Designing a minibinder against a bacterial PPOX class F420-dependent oxidoreductase

Target sequence: MRSRRRNCWKSNRLSHRRARMPPLTRQELDTFLREGKYVAKLATVKPDGAPYVNPVWYEYDGTHLYVIARARSQFLQHIREDPRVALCIDTPTPPYTRVLIEGIAEIIEQDWVEMGKRMALRYRGEEGLAYIEATRNRPRAMIRITPHHITSWKGGEWHRRYIDA

Starting binder: QFFNFDDDGDADQDNFEFGMFYSIEQAAKNEKNLKALLKYLEAQLAQAQAEGGDDDALDDLRDMIATAKAFLPLLRRRQRR

The predicted pose of the binder on its target:
Amino acid sequence: MRSRRRNCWKSNRLSHRRARMPPLTRQELDTFLREGKYVAKLATVKPDGAPYVNPVWYEYDGTHLYVIARARSQFLQHIREDPRVALCIDTPTPPYTRVLIEGIAEIIEQDWVEMGKRMALRYRGEEGLAYIEATRNRPRAMIRITPHHITSWKGGEWHRRYIDA
Amino acid sequence: QFFNFDDDGDADQDNFEFGMFYSIEQAAKNEKNLKALLKYLEAQLAQAQAEGGDDDALDDLRDMIATAKAFLPLLRRRQRR
Repeated sequence: MRSRRRNCWKSNRLSHRRARMPPLTRQELDTFLREGKYVAKLATVKPDGAPYVNPVWYEYDGTHLYVIARARSQFLQHIREDPRVALCIDTPTPPYTRVLIEGIAEIIEQDWVEMGKRMALRYRGEEGLAYIEATRNRPRAMIRITPHHITSWKGGEWHRRYIDA
Repeated sequence: QFFNFDDDGDADQDNFEFGMFYSIEQAAKNEKNLKALLKYLEAQLAQAQAEGGDDDALDDLRDMIATAKAFLPLLRRRQRR
């Protein structure tokens, strides 16, 4: 007599009793990803299957995310062998908004310089642009990430509950 | 040895966009510090070249020098505000 009650018991325990943080609407998600200057934490799979995570800048075009990597970057080599990636993009201070992305990465044949300049200007302004121009001869690759699963939550809703208490 | 900073430092190529930029940005809080950093980096490059340094290490120093030079006029404009 196996474990039927155990499965039923576990499916009820947590998901029905917690307030779920609301997800971003599609428009809110698009704005957050296009206009935000939040560092993405990019996860890749090492040759031995272990996780690896690195902070990156990104650009979002409404469909794909793009990351520009130095040619010698370890995470670029990971992607060559295993294209599975994940990203965590979140606000660094309250209210905490968070986007998690699972996707597939491709190294694409596209010149990186113009996107690199836009990306750096968005993240760091004139110093970002100056950095890209000063280092433009350093070999880099363009990574295009196609999401297949996105989850998010909008942090402001939880603050209202604590404020009212 | 469970943890070795020398090993981690040698393998951590993925932080160059942030590590280099961030370190130079911190030093660039005033012109005197930025010029001192630049002088130091130029001396380090000259020494590494004389010692036959690794091409990647030389390129890192060149990137830091080029970035510091590019920040100097931007810093000067901000100090006038």

All structures and effects on binding described here are computed, and none has been tested by experiment.

Relative to the parent sequence (the best binder so far, initially the starting one), is the E17I/E25K mutant predicted to bind more tightly or more loosely?

Result: More loosely. Glu17, in a binder loop, forms salt bridges with the target's Arg70 and Arg140 and a hydrogen bond to its Tyr131. Isoleucine keeps only nonpolar contact with Tyr131. In the binder's first helix, Lys25 trades a salt bridge to the target's Arg124 for one to Glu127. Leaving the arginine pair without Glu17 is the likelier cost, though the changes are not separated.

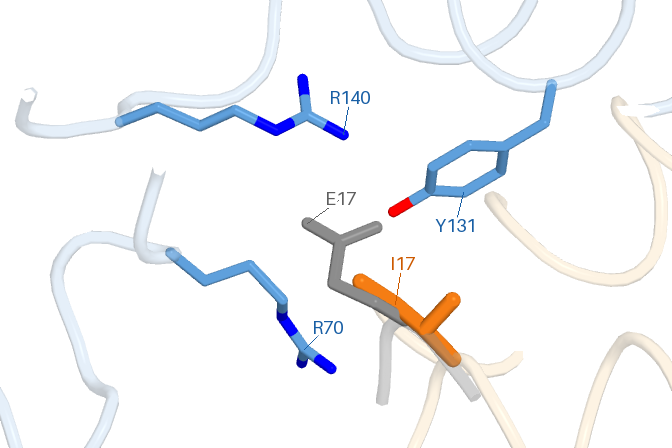
E17I beside the target's Arg70, Tyr131 and Arg140, with the old side chain gray, the new one orange and target residues blue. Throughout, dashed lines are the polar contacts of just the one model drawn; the discussion ignores those that don't recur across predictions.

Is F18M/D59P/F71R/L74F likely to harm binding?

Result: Yes, likely very harmful, and the mutant has no reliable bound structure. In the parent, the binder's loop residue Phe18 rests on the target's Val39, Pro55, Val56 and Trp57. From the binder's third helix, Asp59 pairs with the target's Arg138, while Phe71 and Leu74 lie against the helix around its Glu127. Proline removes a charge and may distort the binder's helix, but any of these changes could contribute.

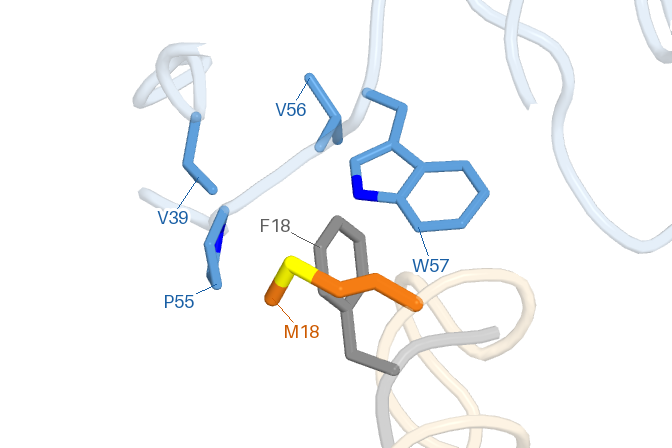
F18M with the target's Val39, Pro55, Val56 and Trp57.

Does D14H/D56T damage predicted binding?

Result: It does; binding is expected to suffer. The binder's loop residue Asp14 hydrogen-bonds to the target's Tyr52 and the backbone of Gln74, and through its own backbone to Asn54. Histidine loses this network and just leans on the target's Phe75. In the third helix, Thr56 still touches the target's Arg72 but cannot form the aspartate's salt bridge. Both losses may matter.

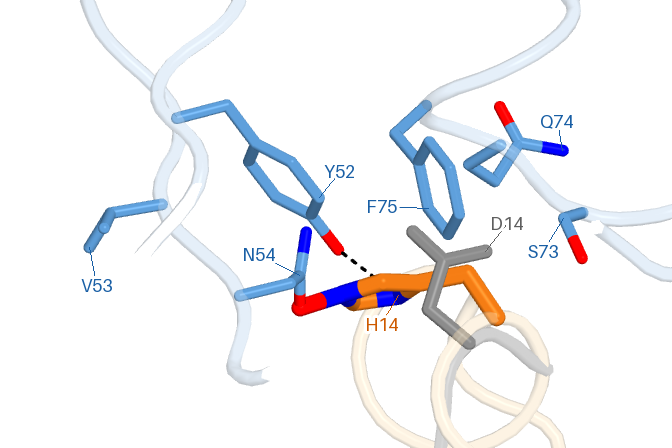
D14H among the target's Tyr52, Asn54, Gln74 and Phe75.

Tighter or looser binding in the model after D14T/L74N?

Result: Much looser, with no trustworthy placement on the target. Threonine is uncharged and branched, so it probably cannot reproduce the hydrogen bonds of the binder's Asp14. Asparagine replaces the nonpolar surface that the binder's Leu74 presents to the target's Glu126 and Glu127. Without a dependable structure, both explanations are tentative.

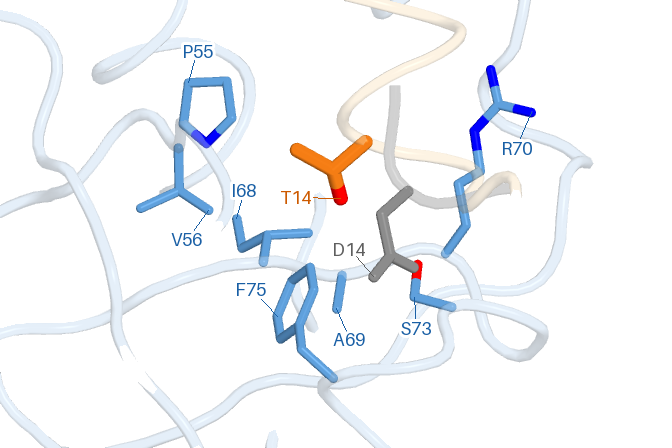
D14T laid onto the parent's pose, near the target's Pro55, Arg70, Ser73 and Phe75.

Compared with the parent sequence, is the E17G mutant expected to be a tighter or a looser binder?

Result: Looser. Glycine hydrogen-bonds to the target's Tyr131 through its backbone, but the salt bridges to Arg70 and Arg140 disappear. The binder's Asp14 picks up the target's Arg70 and its Asp12 reaches Tyr52 and Asn54, apparently without making up the loss. This single change suggests that the acid at position 17 matters, though glycine may also loosen the loop.

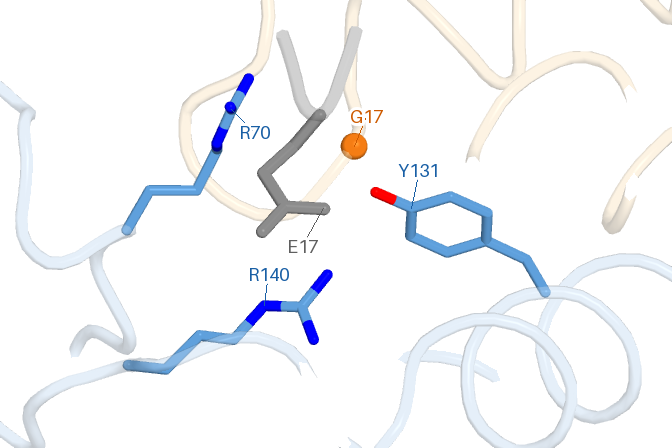
E17G with the target's Arg70, Tyr131 and Arg140.

Is A11R/F16M/F18L/F21W likely to hurt binding?

Result: Yes, likely harmful. In the binder's loop, Arg11 gains contact with the target's Tyr52 and Val53, and position 16 stays peripheral. Leu18 keeps the target's Pro55 and Trp57 but loses Val39 and Val56. In the first helix, Trp21 meets the same target residues as phenylalanine did: Arg124, Glu127, Gly128 and Tyr131. Poorer coverage of the hydrophobic patch by Leu18 is one plausible cause.

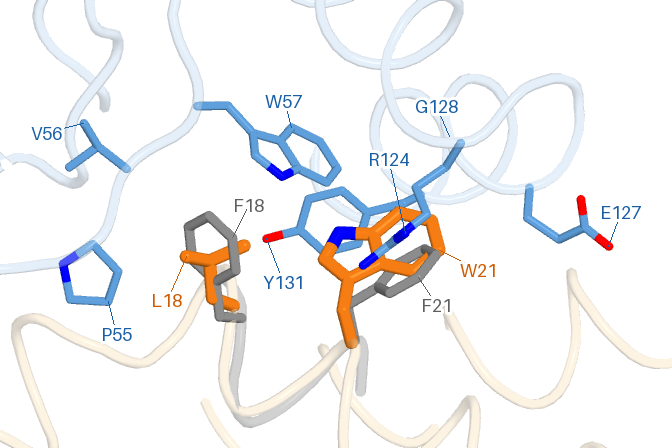
F21W and F18L, with target residues including Pro55, Trp57, Arg124 and Tyr131.

Does the model show D14I/D60N damaging binding?

Result: It does; predicted binding weakens. The binder's Ile14 nestles against the target's Asn54 and Phe75 but makes none of the aspartate's hydrogen bonds. In the third helix, Asn60 turns a salt bridge with the target's Arg72 into a hydrogen bond. Every replacement of Asp14 so far has fared badly, which points to that position, although each came with another change.

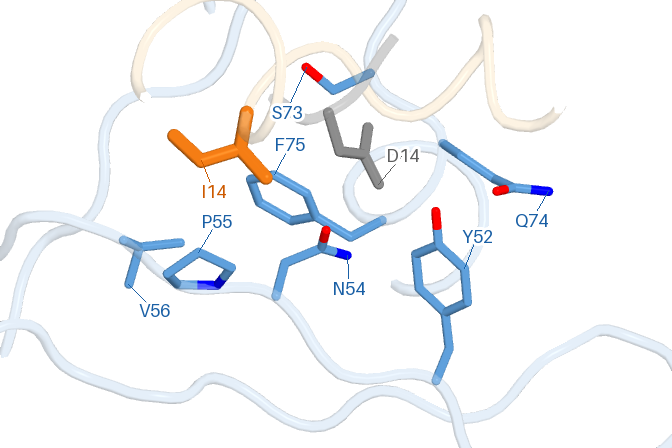
D14I with the target's Tyr52, Asn54, Gln74 and Phe75.

Is binding predicted to be tighter or looser after F18I/F21V/E25Q/D56N?

Result: Tighter, and this mutant becomes the parent sequence. The binder's Ile18 sits on the target's Pro55, Val56 and Trp57, and Val21 still reaches Arg124, Glu127 and Tyr131, so neither position seems to need a ring. Gln25 exchanges a salt bridge for hydrogen bonds to both the side chain and backbone of the target's Arg124. It also touches Glu127, where a neutral amide avoids charge repulsion. Asn56 gives up its salt bridge to the target's Arg72 but hydrogen-bonds to it through the binder's backbone. No one change can claim the gain.

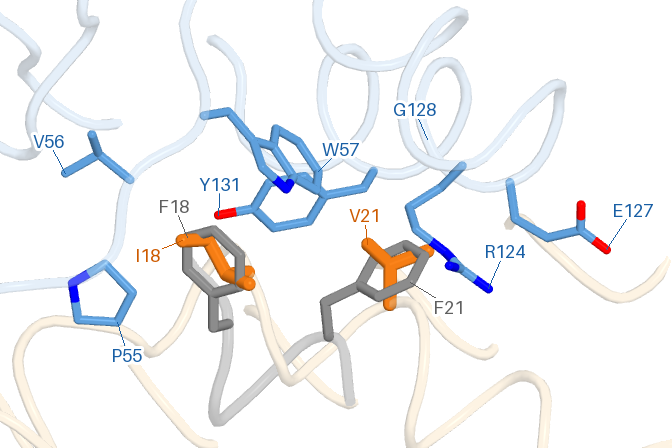
F21V and F18I, with target residues including Pro55, Val56, Trp57, Arg124 and Tyr131.

Relative to the parent sequence, is the Y22A/D54S mutant modeled as a tighter or a looser binder?

Result: Tighter, and both changes carry forward. Tyr22, in the binder's first helix, lies against the target's Arg124, which alanine only grazes. The binder's loop position 54 has no lasting contact with the target before or after. The contacts do not explain the gain, though alanine's preference for helices might contribute.

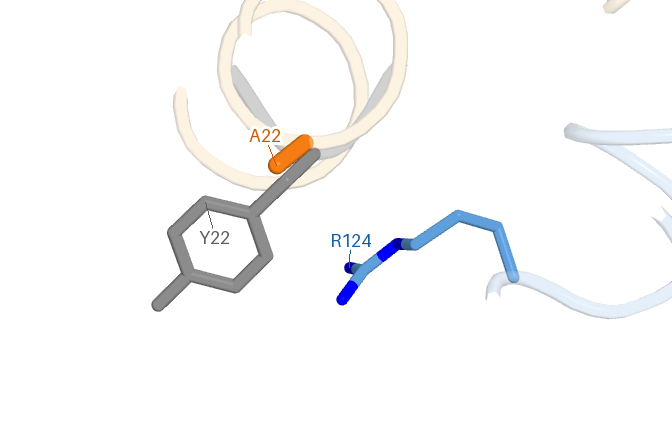
Y22A next to the target's Arg124.

Is M20L/R77L likely to be harmful to binding?

Result: No, likely neutral, so the parent stays. In the binder's first helix, leucine takes over methionine's nonpolar contact with the target's Tyr131. In the third helix, Leu77 drops a salt bridge to the target's Glu126. That bridge appears dispensable, perhaps because the binder's Arg78 also pairs with Glu126.

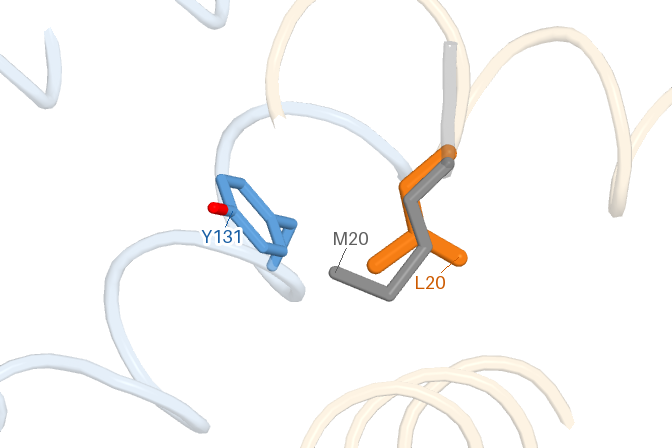
M20L against the target's Tyr131.

Is D60Y expected to damage binding?

Result: It isn't; predicted binding improves, and the mutant becomes the parent sequence. The binder's Asp60 forms salt bridges with the target's Arg70 and Arg72, whereas tyrosine has no consistent target contact. Meanwhile, the binder's Gln13 settles against Arg70 and hydrogen-bonds to the backbone of Arg72, and its Glu17 gains a salt bridge to Arg70. The benefit seems indirect: removing Asp60 may free these arginines to engage the binder's loop.

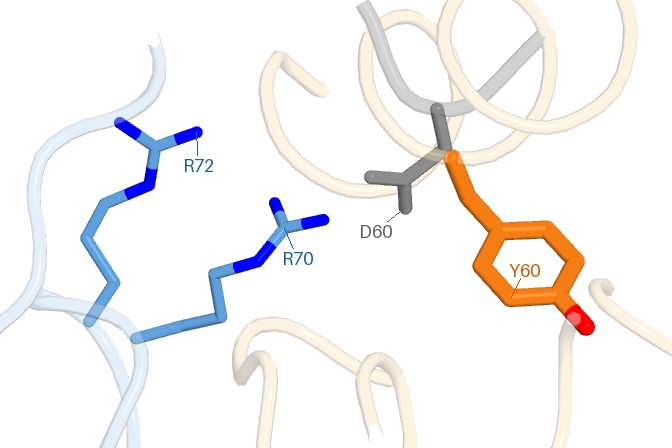
D60Y with the target's Arg70 and Arg72.

Tighter or looser predicted binding after F16W/I18V/D59A/D63Y?

Result: Far looser, and no credible complex emerges. In the parent, the binder's Asp59 pairs with the target's Arg72 and Arg138, and Asp63 with Arg70 and Arg138. Removing both acids probably leaves this basic surface poorly matched. In the binder's loop, Trp16 adds bulk beside the target's Arg70, and Val18 offers less to the hydrophobic patch. Their separate effects are unknown.

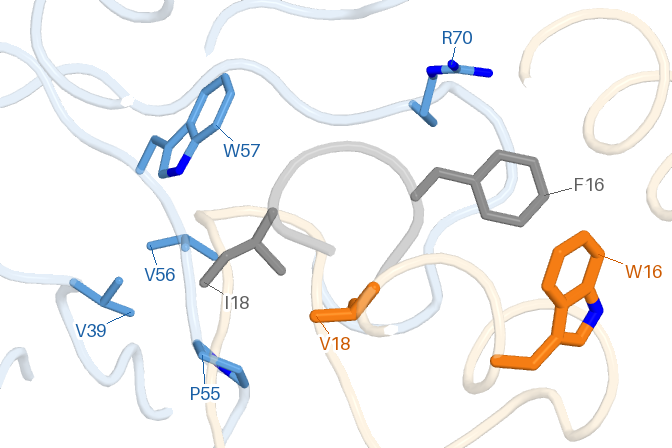
I18V and F16W laid onto the parent's pose, with the target's Val39, Pro55, Val56, Trp57 and Arg70.

Against the parent sequence, is the E17G/Y60D mutant predicted to be a tighter or a looser binder?

Result: Looser. The binder's Gly17 again loses the salt bridges to the target's Arg70 and Arg140. The restored Asp60 pairs with the target's Arg70 and Arg72, while the binder's Gln13 lets go of both. Each change goes in a direction already disfavored on its own, so both probably contribute.

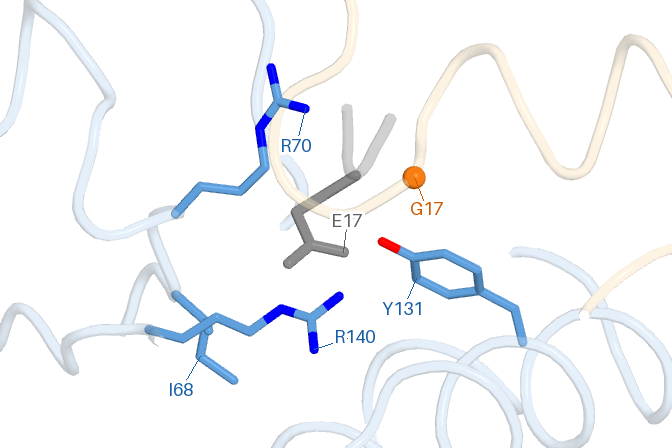
E17G with the target's Ile68, Arg70, Tyr131 and Arg140.

Is D12I/E17K/V21A/N56F likely to harm binding?

Result: Yes, likely severely, with no dependable bound structure. The binder's Lys17 would bring a positive charge to the target's Arg70 and Arg140, making repulsion an obvious suspect. But Ile12 and Phe56 also replace residues that hydrogen-bond to the target's Gln74 and Arg72, respectively, and Ala21 shrinks the side chain facing its Tyr131.

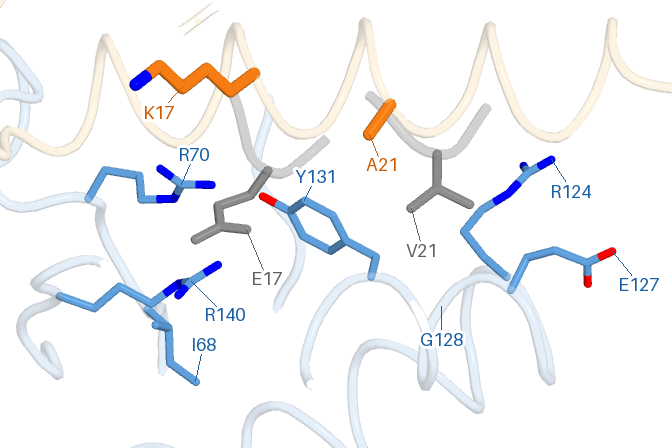
E17K and V21A laid onto the parent's pose, with target residues including Arg70, Arg124, Tyr131 and Arg140.

Does I18M damage binding in the model?

Result: It does; predicted binding suffers. The binder's Met18 keeps the target's Val39, Pro55 and Trp57 but loses Val56. Nearby, the binder's Asp14 loses its backbone hydrogen bond to the target's Asn54, and Gln13 its bond to the backbone of Arg72. Compact, branched isoleucine may seat the whole loop better than flexible methionine does.

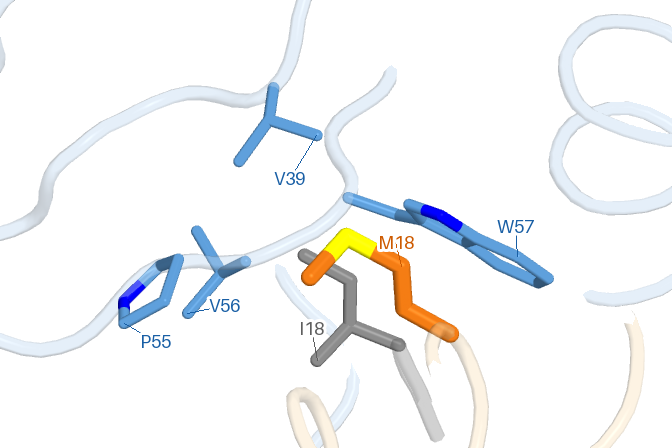
I18M on the target's Val39, Pro55, Val56 and Trp57.

Should we expect tighter or looser binding after D7E/Q13P/F16L/T67V?

Result: Looser. The binder's Pro13 gives up Gln13's contact with the target's Arg70 and its hydrogen bonds to Arg72, forming a backbone bond to Ser73 instead. Leu16 still touches the target's Arg70, Val67 in the third helix still touches Tyr131, and loop position 7 stays off the interface. The binder's Val21 and Asp59 also lose some contact, so the cause is hard to locate.

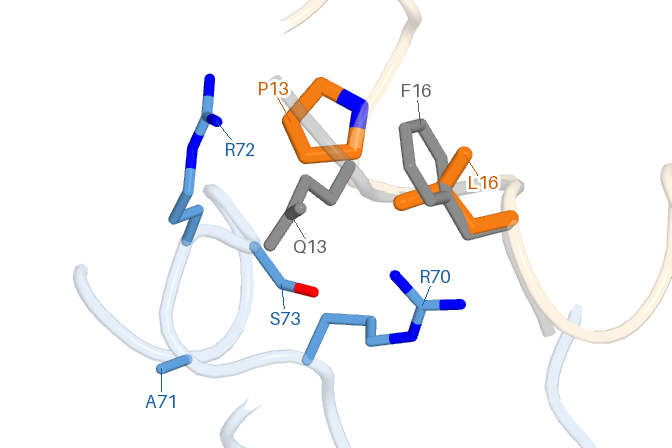
Q13P and F16L with the target's Arg70, Ala71, Arg72 and Ser73.

Relative to the parent sequence, is the G9I/Y60D mutant expected to bind more tightly or more loosely?

Result: More loosely. The binder's Asp60 regains a salt bridge to the target's Arg72, and Gln13 again loses its hold on Arg70 and a hydrogen bond to Arg72's backbone. This fits the idea that Asp60 competes with the loop. Ile9 makes no regular target contact, though replacing glycine could restrict the loop's shape.

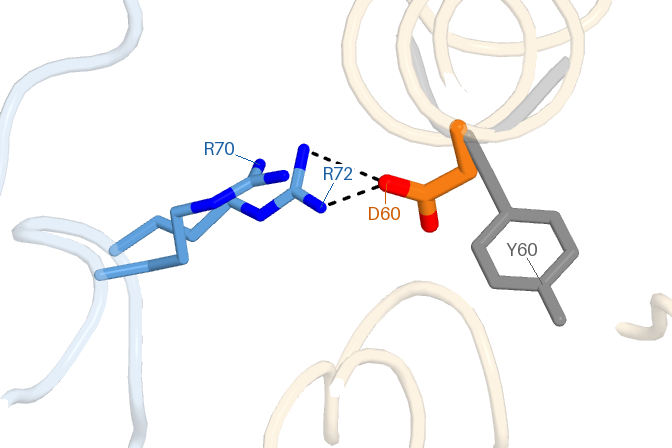
Y60D with the target's Arg70 and Arg72.

Is Q13P/E17D likely to be harmful to binding?

Result: No, likely neutral, and the parent is kept. Although shorter than glutamate, the binder's Asp17 preserves the salt bridges to the target's Arg70 and Arg140 and the hydrogen bond to Tyr131. Pro13 touches the target's Arg72 without hydrogen-bonding to it, while the backbone of the binder's Phe16 gains a bond to Tyr131. Gln13's own bonds thus look replaceable, so they may not fully explain the effects at position 60.

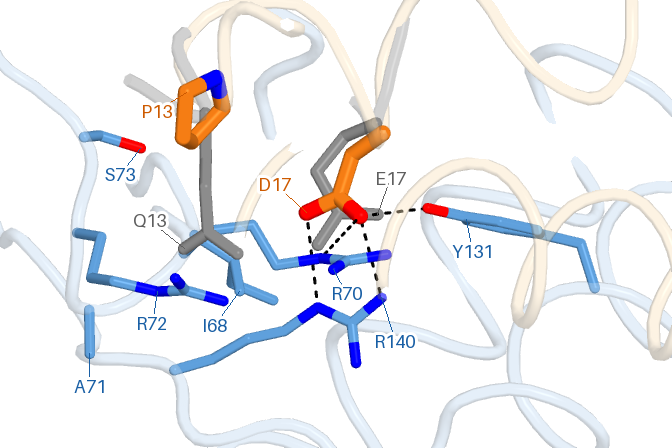
E17D and Q13P, with target residues including Arg70, Arg72, Tyr131 and Arg140.

The best design overall carries F18I/F21V/Y22A/E25Q/D54S/D56N/D60Y. It is predicted to bind far better than the starting binder, and its interface is modeled with confidence.

Final binder: QFFNFDDDGDADQDNFEIGMVASIQQAAKNEKNLKALLKYLEAQLAQAQAEGGSDNALDYLRDMIATAKAFLPLLRRRQRR

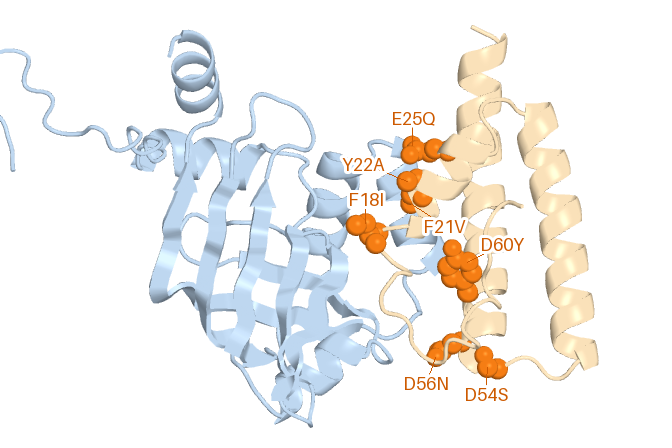
The final complex, with the target pale blue, the binder pale orange and side chains that differ from the start as orange spheres.

For this target, the predictions favor a binder loop that combines polar anchors with a snug hydrophobic contact. Position 17 needs an acid facing the target's Arg70 and Arg140, with glutamate or aspartate both serving. Position 14 appears to need aspartate for its hydrogen bonds around the target's Tyr52, Asn54 and Gln74. At position 18, isoleucine suits the target's Val39, Pro55, Val56 and Trp57 better than methionine.

On the binder's helices, the favored design places nonpolar residues at 20, 21, 71 and 74 against the target's helix from Arg124 to Tyr131. Gln25 hydrogen-bonds to the target's Arg124, and Arg78 pairs with its Glu126 and Glu127. The binder's Asp59 and Asp63 meet the target's Arg70, Arg72 and Arg138, and Asn56 hydrogen-bonds to Arg72. None of these positions was tested alone.

The predictions argue against removing or reversing the charge at binder position 17, replacing Asp14, or stripping Asp59 and Asp63 together. They also caution against offering an acid to every target arginine: at position 60, a tyrosine with no stable target contact does better than an aspartate that forms salt bridges.